Biochemist: How can a small protein cover a site that mixes greasy side chains, charges and backbone groups in need of hydrogen bonds? The target is an HpcH/HpaI aldolase family protein from Bacillales.

Its sequence: MGYDLLDVFRDDSPVPIVRVSYDPSSIQKALDRGALGIQVPMVNRKEDAERAVEMAKFPPLGTRGAAYSHRAARFGTVKGKAFLDQSDEHILVIPHIETMEAATIFKEIMDVDGIDLAFLGTTDLLVNMNYKEEGPKHPEVQKVVDGLYEIARENHYKIGTVAGDAESAQKAFDKGADYVGIIAVSVMLKAFKDVREESQKKLGEKV

The starting 75-residue minibinder: SLHLIMTMAYVNISDKAFDLAWELMMVGGEIFIAKFKGKDTTELEKRFNELLAQLVEQLEKDGLDAEAEIEYMFN

Computed backbone of the complex, before any changes:
């Protein structure tokens, strides 16, 4: 049985995640705005994962402030303990595995209660391993990545990874990924420039 | 089964700008899934561009460099 952590996973719906900084308040602020999960950078030790869970969960599981998020609570039917329990059950805490330190202790990170999904930062990992010139196809990078997938399969951990198109998404799925994330910044910036040019063109056309 | 994660970096911006960026992220993810499934994306792309224009307008109204903020959020 795989994880069914998100009821928001519909056939045509993405999972909305916020990438947080290591500023302690960013986790709570993102969740209070309705994020269904957080992607946490620089999780290199078990204690880093424990801290992330502590900040994301309400007491007794963590120390997240109990100010009752207006986004999650404003449907008017969830109050008090029920809201706190539901929030903890639905929140994904996603360590970004991007260093050899993290990869070496992957099982210890993923065994932290409240961590059920890891995102593989292969680009940052290969840079950490000093293979930025060789890239992700370097045999040692592939060996580490393959080892992480094997550990995840053996222990029923969920793995997410980057995919830029349907072909790479299929390859990630075939390798054992449960989730893919896309890096859409260039598409968004191109569309931004098109929007900006359209506005300036209309101003220039005024008589 | 395979699931799509869409991410945005946390930024300390107005609630209105954040909500627009959030919706933009969700529609962008819906476009990707629809293309993966071979479905038409015309309406989604129209909505995406409308949301992007609104986000740019709101960020600039808030005194921010819209291009820089978008680059940071969605990198």
């Amino acid at each position: 049985m795989g994880y069914d952590l998100l009821d928001v996973f519909r056939d045509d719906s993405p999972v909305p995640i916020v990438r947080v900084s290591y500023d302690p308040s960013s986790i709570q602020k993102a969740l209070d705005r309705g994020a269904l999960g957080i992607q946490v950078p620089m999780v290199n030790r078990k204690e880093d994962a424990e801290r992330a869970v502590e900040m994301a969960k309400f007491p007794p599981l963590g120390t997240r402030g109990a100010a009752y998020s207006h986004r999650a609570a404003r449907f008017g039917t969830v109050k008090g303990k029920a809201f706190l329990d539901q929030s903890d059950e639905h929140i994904l805490v996603i360590p970004h595995i991007e260093t050899m330190e993290a990869a070496t202790i992957f099982k210890e990170i993923m065994d932290v209660d409240g961590i059920d999904l890891a995102f593989l930062g292969t680009t940052d990992l290969l840079v950490n391993m000093n293979y930025k010139e060789e890239g992700p196809k370097h045999p040692e990078v592939q060996k580490v990545v393959d080892g992480l997938y094997e550990i995840a399969r053996e222990n029923h951990y969920k793995i997410g990874t980057v995919a830029g198109d349907a072909e790479s998404a299929q390859k990630a799925f075939d390798k054992g990924a449960d989730y893919v994330g896309i890096i859409a910044v260039s598409v968004m910036l191109k569309a931004f420039k098109d929007v900006r040019e359209e506005s300036q063109k209309k101003l220039g056309e005024k008589v | 089964s395979l699931h799509l994660i869409m991410t945005m970096a946390y930024v300390n911006i107005s609630d209105k700008a954040f909500d627009l960026a959030w919706e933009l992220m969700m529609v962008g993810g819906e476009i990707f899934i629809a293309k993966f499934k071979g479905k038409d994306t015309t309406e989604l792309e129209k909505r995406f561009n409308e949301l992007l224009a609104q986000l740019v307008e709101q960020l600039e109204k808030d005194g921010l460099d819209a291009e820089a903020e978008i680059e940071y959020m969605f990198n």

Structural biologist: The binder pairs a strand with the target's strands and lays helices over the surfaces nearby. All structures here, and every verdict on whether binding rises, falls or holds, are computed rather than measured.

Biochemist: What do Leu2Phe and Phe48Ile do in the binder?

Structural biologist: They are computed to be neutral, so the starting design remains the current lead. Leu2 touches target Ala169, Phe173 and Asp178 through Val180, whereas phenylalanine keeps only Phe173. Ile48 gives up target Met188 and Ala191. Apparently these contacts can be spared.

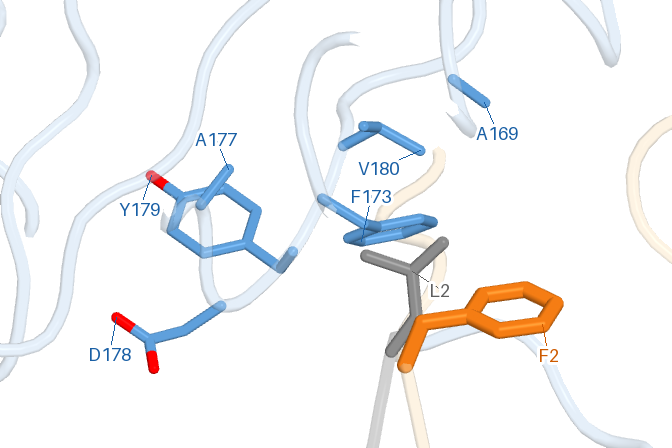
Binder Leu2Phe, with the old side chain gray, the new one orange, and target residues including Ala169, Phe173 and Tyr179 blue. Throughout, dashed lines are the polar contacts of just the one model drawn; the discussion ignores those that don't recur across predictions.

Biochemist: And His3Arg with Thr7Val?

Structural biologist: This mutant is computed to be favorable and becomes the current lead. Arg3 preserves histidine's backbone hydrogen bonds to target Asp178 and Val180. Further along the strand, Val7 keeps target Ile17 and adds Arg19. Replacing a hydroxyl with a methyl may suit that isoleucine, though either substitution could be responsible.

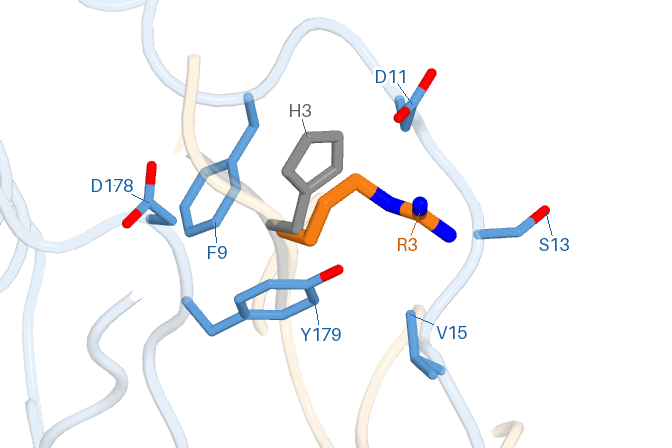
Binder His3Arg, with target Asp11, Val15, Asp178 and Tyr179.

Biochemist: What about Phe18Lys and Phe32Leu?

Structural biologist: The pair is computed to be strongly unfavorable and is dropped. In the current lead's first helix, Phe18 rests against target Arg33, and Phe32 against Gly164, Asp165 and Ile182. Lysine might repel the arginine and leucine might fill less space, but the mutant cannot be placed reliably, so its contacts are unknown.

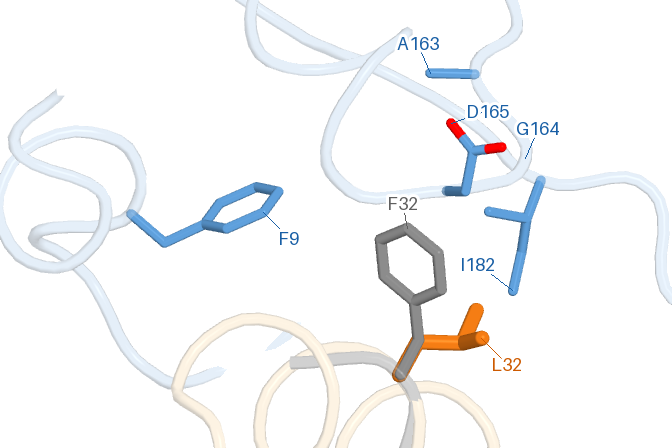
Binder Phe32Leu, superimposed on the earlier design's pose, with target Gly164, Asp165 and Ile182.

Biochemist: How does Phe32His fare with Phe74Leu?

Structural biologist: It is computed to be highly unfavorable, leaving the current lead in place. Histidine makes position 32 more polar, while leucine removes a third-helix ring lying against target Val185 and Met188. Poorer hydrophobic coverage is plausible, but again no trustworthy arrangement emerges to confirm it.

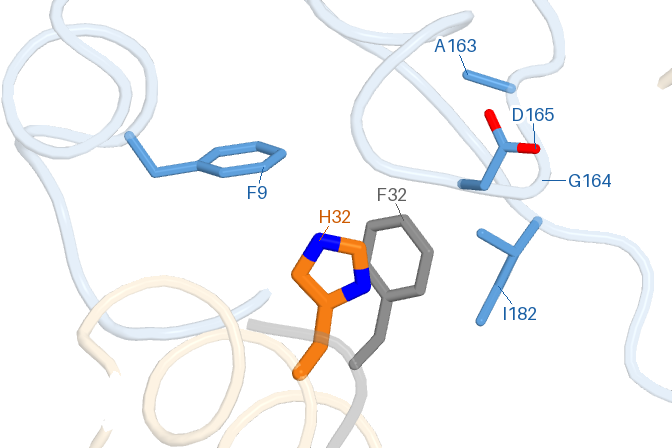
Binder Phe32His, overlaid on the earlier design's pose, with target Phe9, Asp165 and Ile182.

Biochemist: What happens with Trp22Phe and Gly28Phe?

Structural biologist: Together they are computed to be favorable, and both carry forward. In the first helix, Phe22 retains target Pro16, Gly34 and Ala35 but loses Val18. Gly28 has no lasting partner, whereas Phe28 reaches target Ile182, Ala184, Val187 and Met188. Covering that nonpolar patch, or replacing a flexible glycine in a helix, may help, though position 22 could contribute too.

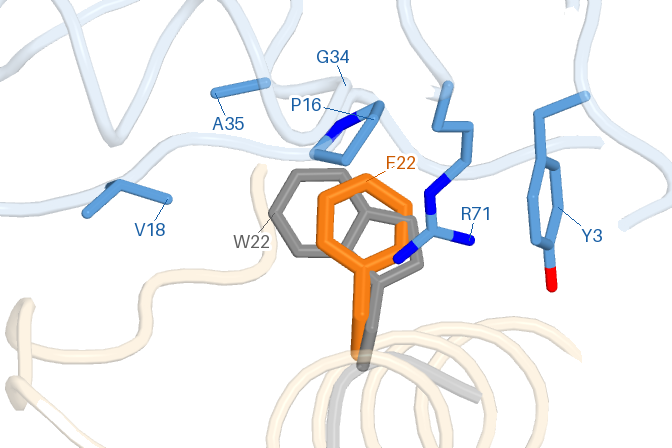
Binder Trp22Phe, with target Pro16, Val18, Gly34 and Ala35.

Biochemist: And Tyr10Ile with Glu67Arg?

Structural biologist: Predicted binding is about unchanged, so neither is kept. Loop residue 10 holds its backbone bond to target Arg19 and its contact with Lys29, trading Ser26 for Val18 and Val20. Arg67 keeps target Phe192 and adds Leu189, with no evident benefit.

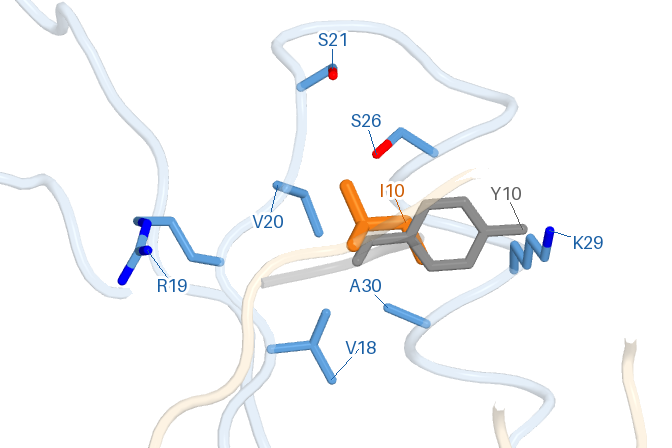
Binder Tyr10Ile, with target Val18, Arg19, Val20, Ser26 and Lys29.

Biochemist: What of Ala9Ser plus Phe28Val?

Structural biologist: That combination is computed to be neutral, and the current lead stands. Ala9 only grazes target Val18 and Arg19, while serine hydrogen-bonds to Arg19. Val28 retains just Met188 of the target's nonpolar patch. Either gain and loss cancel, or position 28 does not need a large ring.

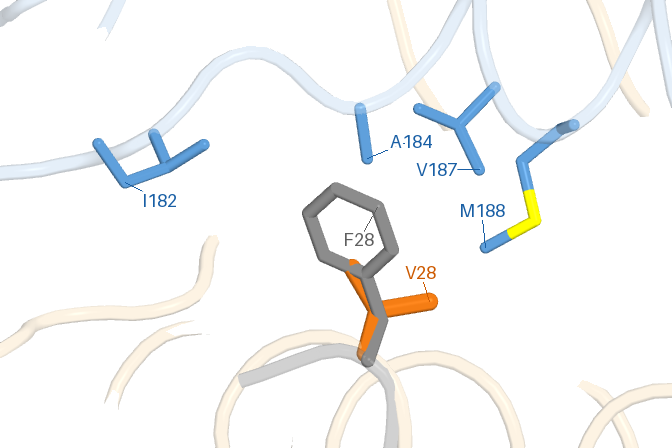
Binder Phe28Val, with target Ile182, Ala184, Val187 and Met188.

Biochemist: How about Glu67Ser and Tyr72His?

Structural biologist: These third-helix substitutions are computed to make little difference and are left behind. Serine meets target Phe192 as glutamate does, and either ring at 72 merely brushes target Arg19. Both positions seem tolerant.

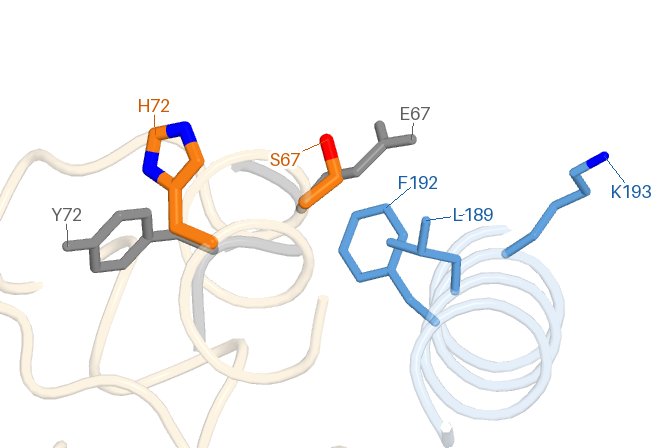
Binder Glu67Ser and Tyr72His, with target Leu189, Phe192 and Lys193.

Biochemist: And Ile5Thr with Glu71Gln?

Structural biologist: The mutant is computed to be favorable and takes over as the current lead. Thr5 keeps isoleucine's contacts with target Ile17 and Tyr179, extends backbone pairing from Val180 to Ile182, and adds hydrogen bonds to the backbone of Val180 and Gly181. Threonine plausibly fits because it combines a strand-friendly branched shape with a hydroxyl. Gln71 still touches target Leu189, but removing the charge may also matter.

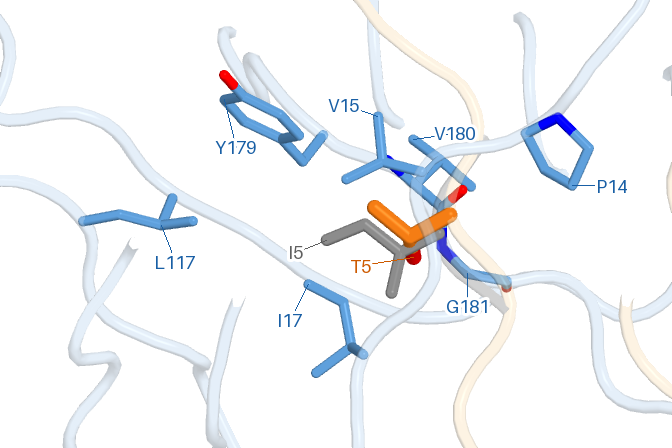
Binder Ile5Thr, with target Ile17, Tyr179, Val180 and Gly181.

Biochemist: What do Leu24Gln and Met25Glu do?

Structural biologist: They are computed to be very unfavorable and are discarded. Gln24 stays against target Met188, but Glu25 loses methionine's contact with Pro16 and only skims Ala184 and Met188. The salt bridge from binder Asp19 to target Arg33 also disappears. Polar groups probably pay to shed water against this greasy surface.

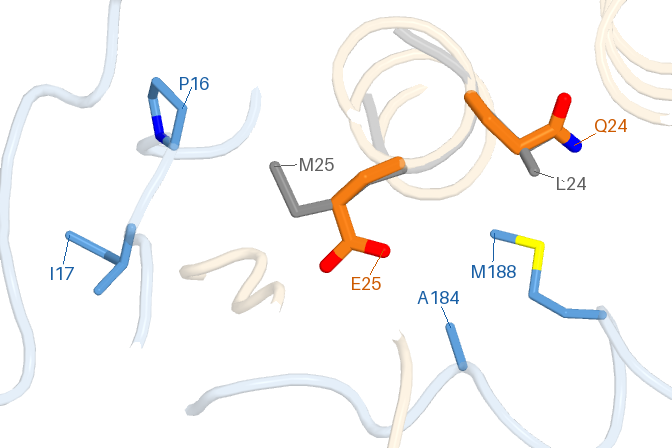
Binder Met25Glu and Leu24Gln, with target Pro16, Ala184 and Met188.

Biochemist: What about Lys37Ala with Phe74Val?

Structural biologist: The effect is computed to be strongly unfavorable, so the current lead stays. Lys37 forms a salt bridge with target Asp12, lies against Phe9 and bonds to its backbone; alanine does none of this. Val74 still touches target Val185 and Met188 but loses the backbone bond to Val185. Either loss could matter.

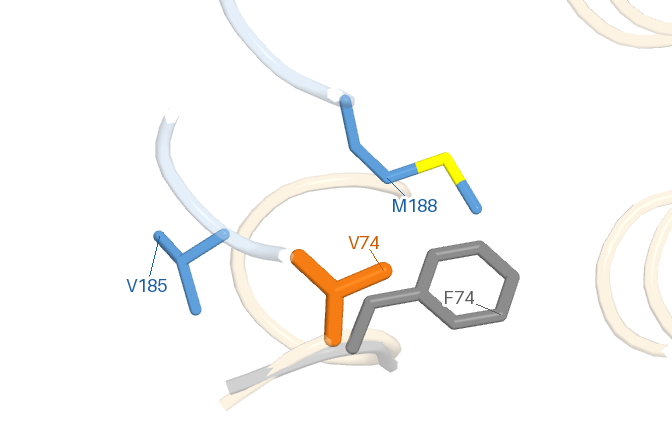
Binder Phe74Val, with target Val185 and Met188.

Biochemist: And Phe32Arg with Asn75Leu?

Structural biologist: This pair is computed to be highly unfavorable and is not adopted. Phe32 nestles among target Phe9, Asp165, Ala166 and Ile182, while arginine finds no stable partner, perhaps because its charge suits that niche poorly. Terminal Leu75 exchanges a hydrogen bond to target Arg19 for contact with Val185. Binder Arg3 loses its strand pairing too.

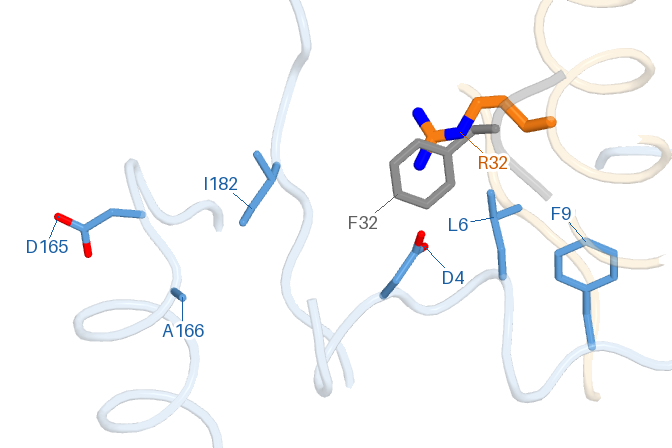
Binder Phe32Arg, with target Phe9, Asp165, Ala166 and Ile182.

Biochemist: How do Gly29Asp and Phe36Ser fare?

Structural biologist: They are computed to be sharply unfavorable, and neither is retained. Phe36 covers target Leu5, Leu6, Phe9 and Ala166, all of which the small, polar serine abandons. Asp29 presses on target Pro14, which glycine hardly reaches. Uncovering hydrophobic surface and placing a charge against proline could both be costly.

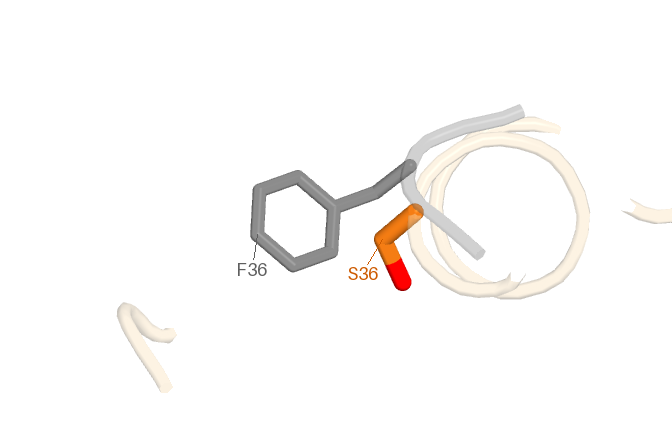
Binder Phe36Ser, with the old binder overlaid on the new pose and no target residue near enough to draw.

Biochemist: What happens with Ile13Gln and Phe18Tyr?

Structural biologist: The mutant is computed to be very unfavorable, so the current lead holds. Loop residue 13 loses its backbone hydrogen bond to target Lys29, while Tyr18 stays against Arg33 as phenylalanine does. Binder Arg3 also unpairs from target Asp178 and Val180, which the local changes do not readily explain.

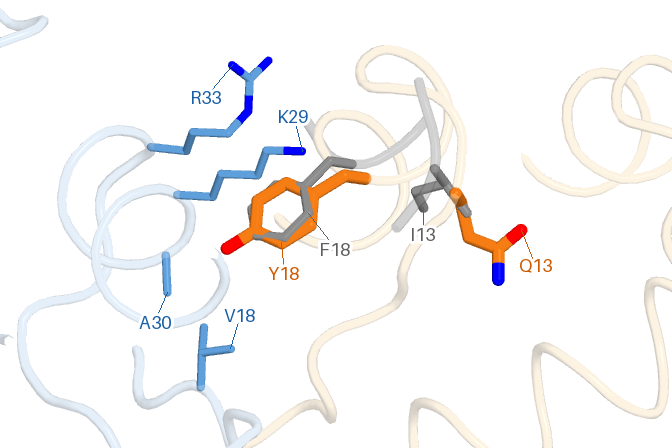
Binder Phe18Tyr and Ile13Gln, with target Val18, Lys29 and Arg33.

Biochemist: And Val7Tyr with Phe18Ala?

Structural biologist: These are computed to be strongly unfavorable and are set aside. Tyr7 leaves valine's target partners, Ile17 and Gln39, for Arg19. Ala18 still meets target Arg33, but binder Arg3 loses its backbone pairing. A bulky ring may disturb the strand, or alanine may give the helix too little support.

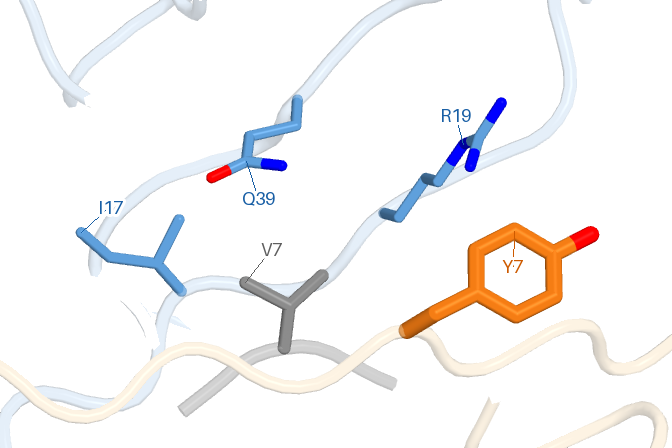
Binder Val7Tyr, with target Ile17, Arg19 and Gln39.

Biochemist: Which design comes out best overall?

Structural biologist: The one carrying His3Arg, Ile5Thr, Thr7Val, Trp22Phe, Gly28Phe and Glu71Gln. Its predicted binding is far better than the starting design's, and its interface is modelled with confidence.

Its sequence: SLRLTMVMAYVNISDKAFDLAFELMMVFGEIFIAKFKGKDTTELEKRFNELLAQLVEQLEKDGLDAEAEIQYMFN

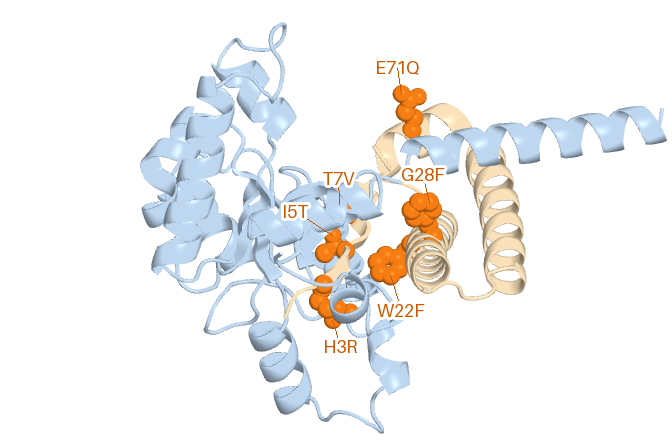
The whole final complex, with the target pale blue, the binder pale orange and side chains that differ from the start as orange spheres.

Biochemist: So what does this target want from a binder?

Structural biologist: The predictions favor a paired strand flanked by hydrophobic helix faces, although substitutions made in pairs leave individual preferences as inferences. Binder residues 3 to 8 pair with the target's backbone around Ile17 and Val180, with arginine at 3, hydrogen-bonding threonine at 5 and compact valine at 7.

On the binder's helices, they favor nonpolar side chains at 22, 24, 25 and 28 over target Pro16 and Met188, phenylalanines at 32 and 36 around target Phe9, and lysine at 37 beside target Asp12. Phenylalanine also appears preferred at 18, against target Arg33, and at 74, against target Val185.

Binder positions 2, 10, 48, 67 and 72 look more forgiving. The predictions argue against putting charged or polar groups on the nonpolar patches, shrinking the rings at 18, 32, 36 and 74, and any change that loosens the strand pairing.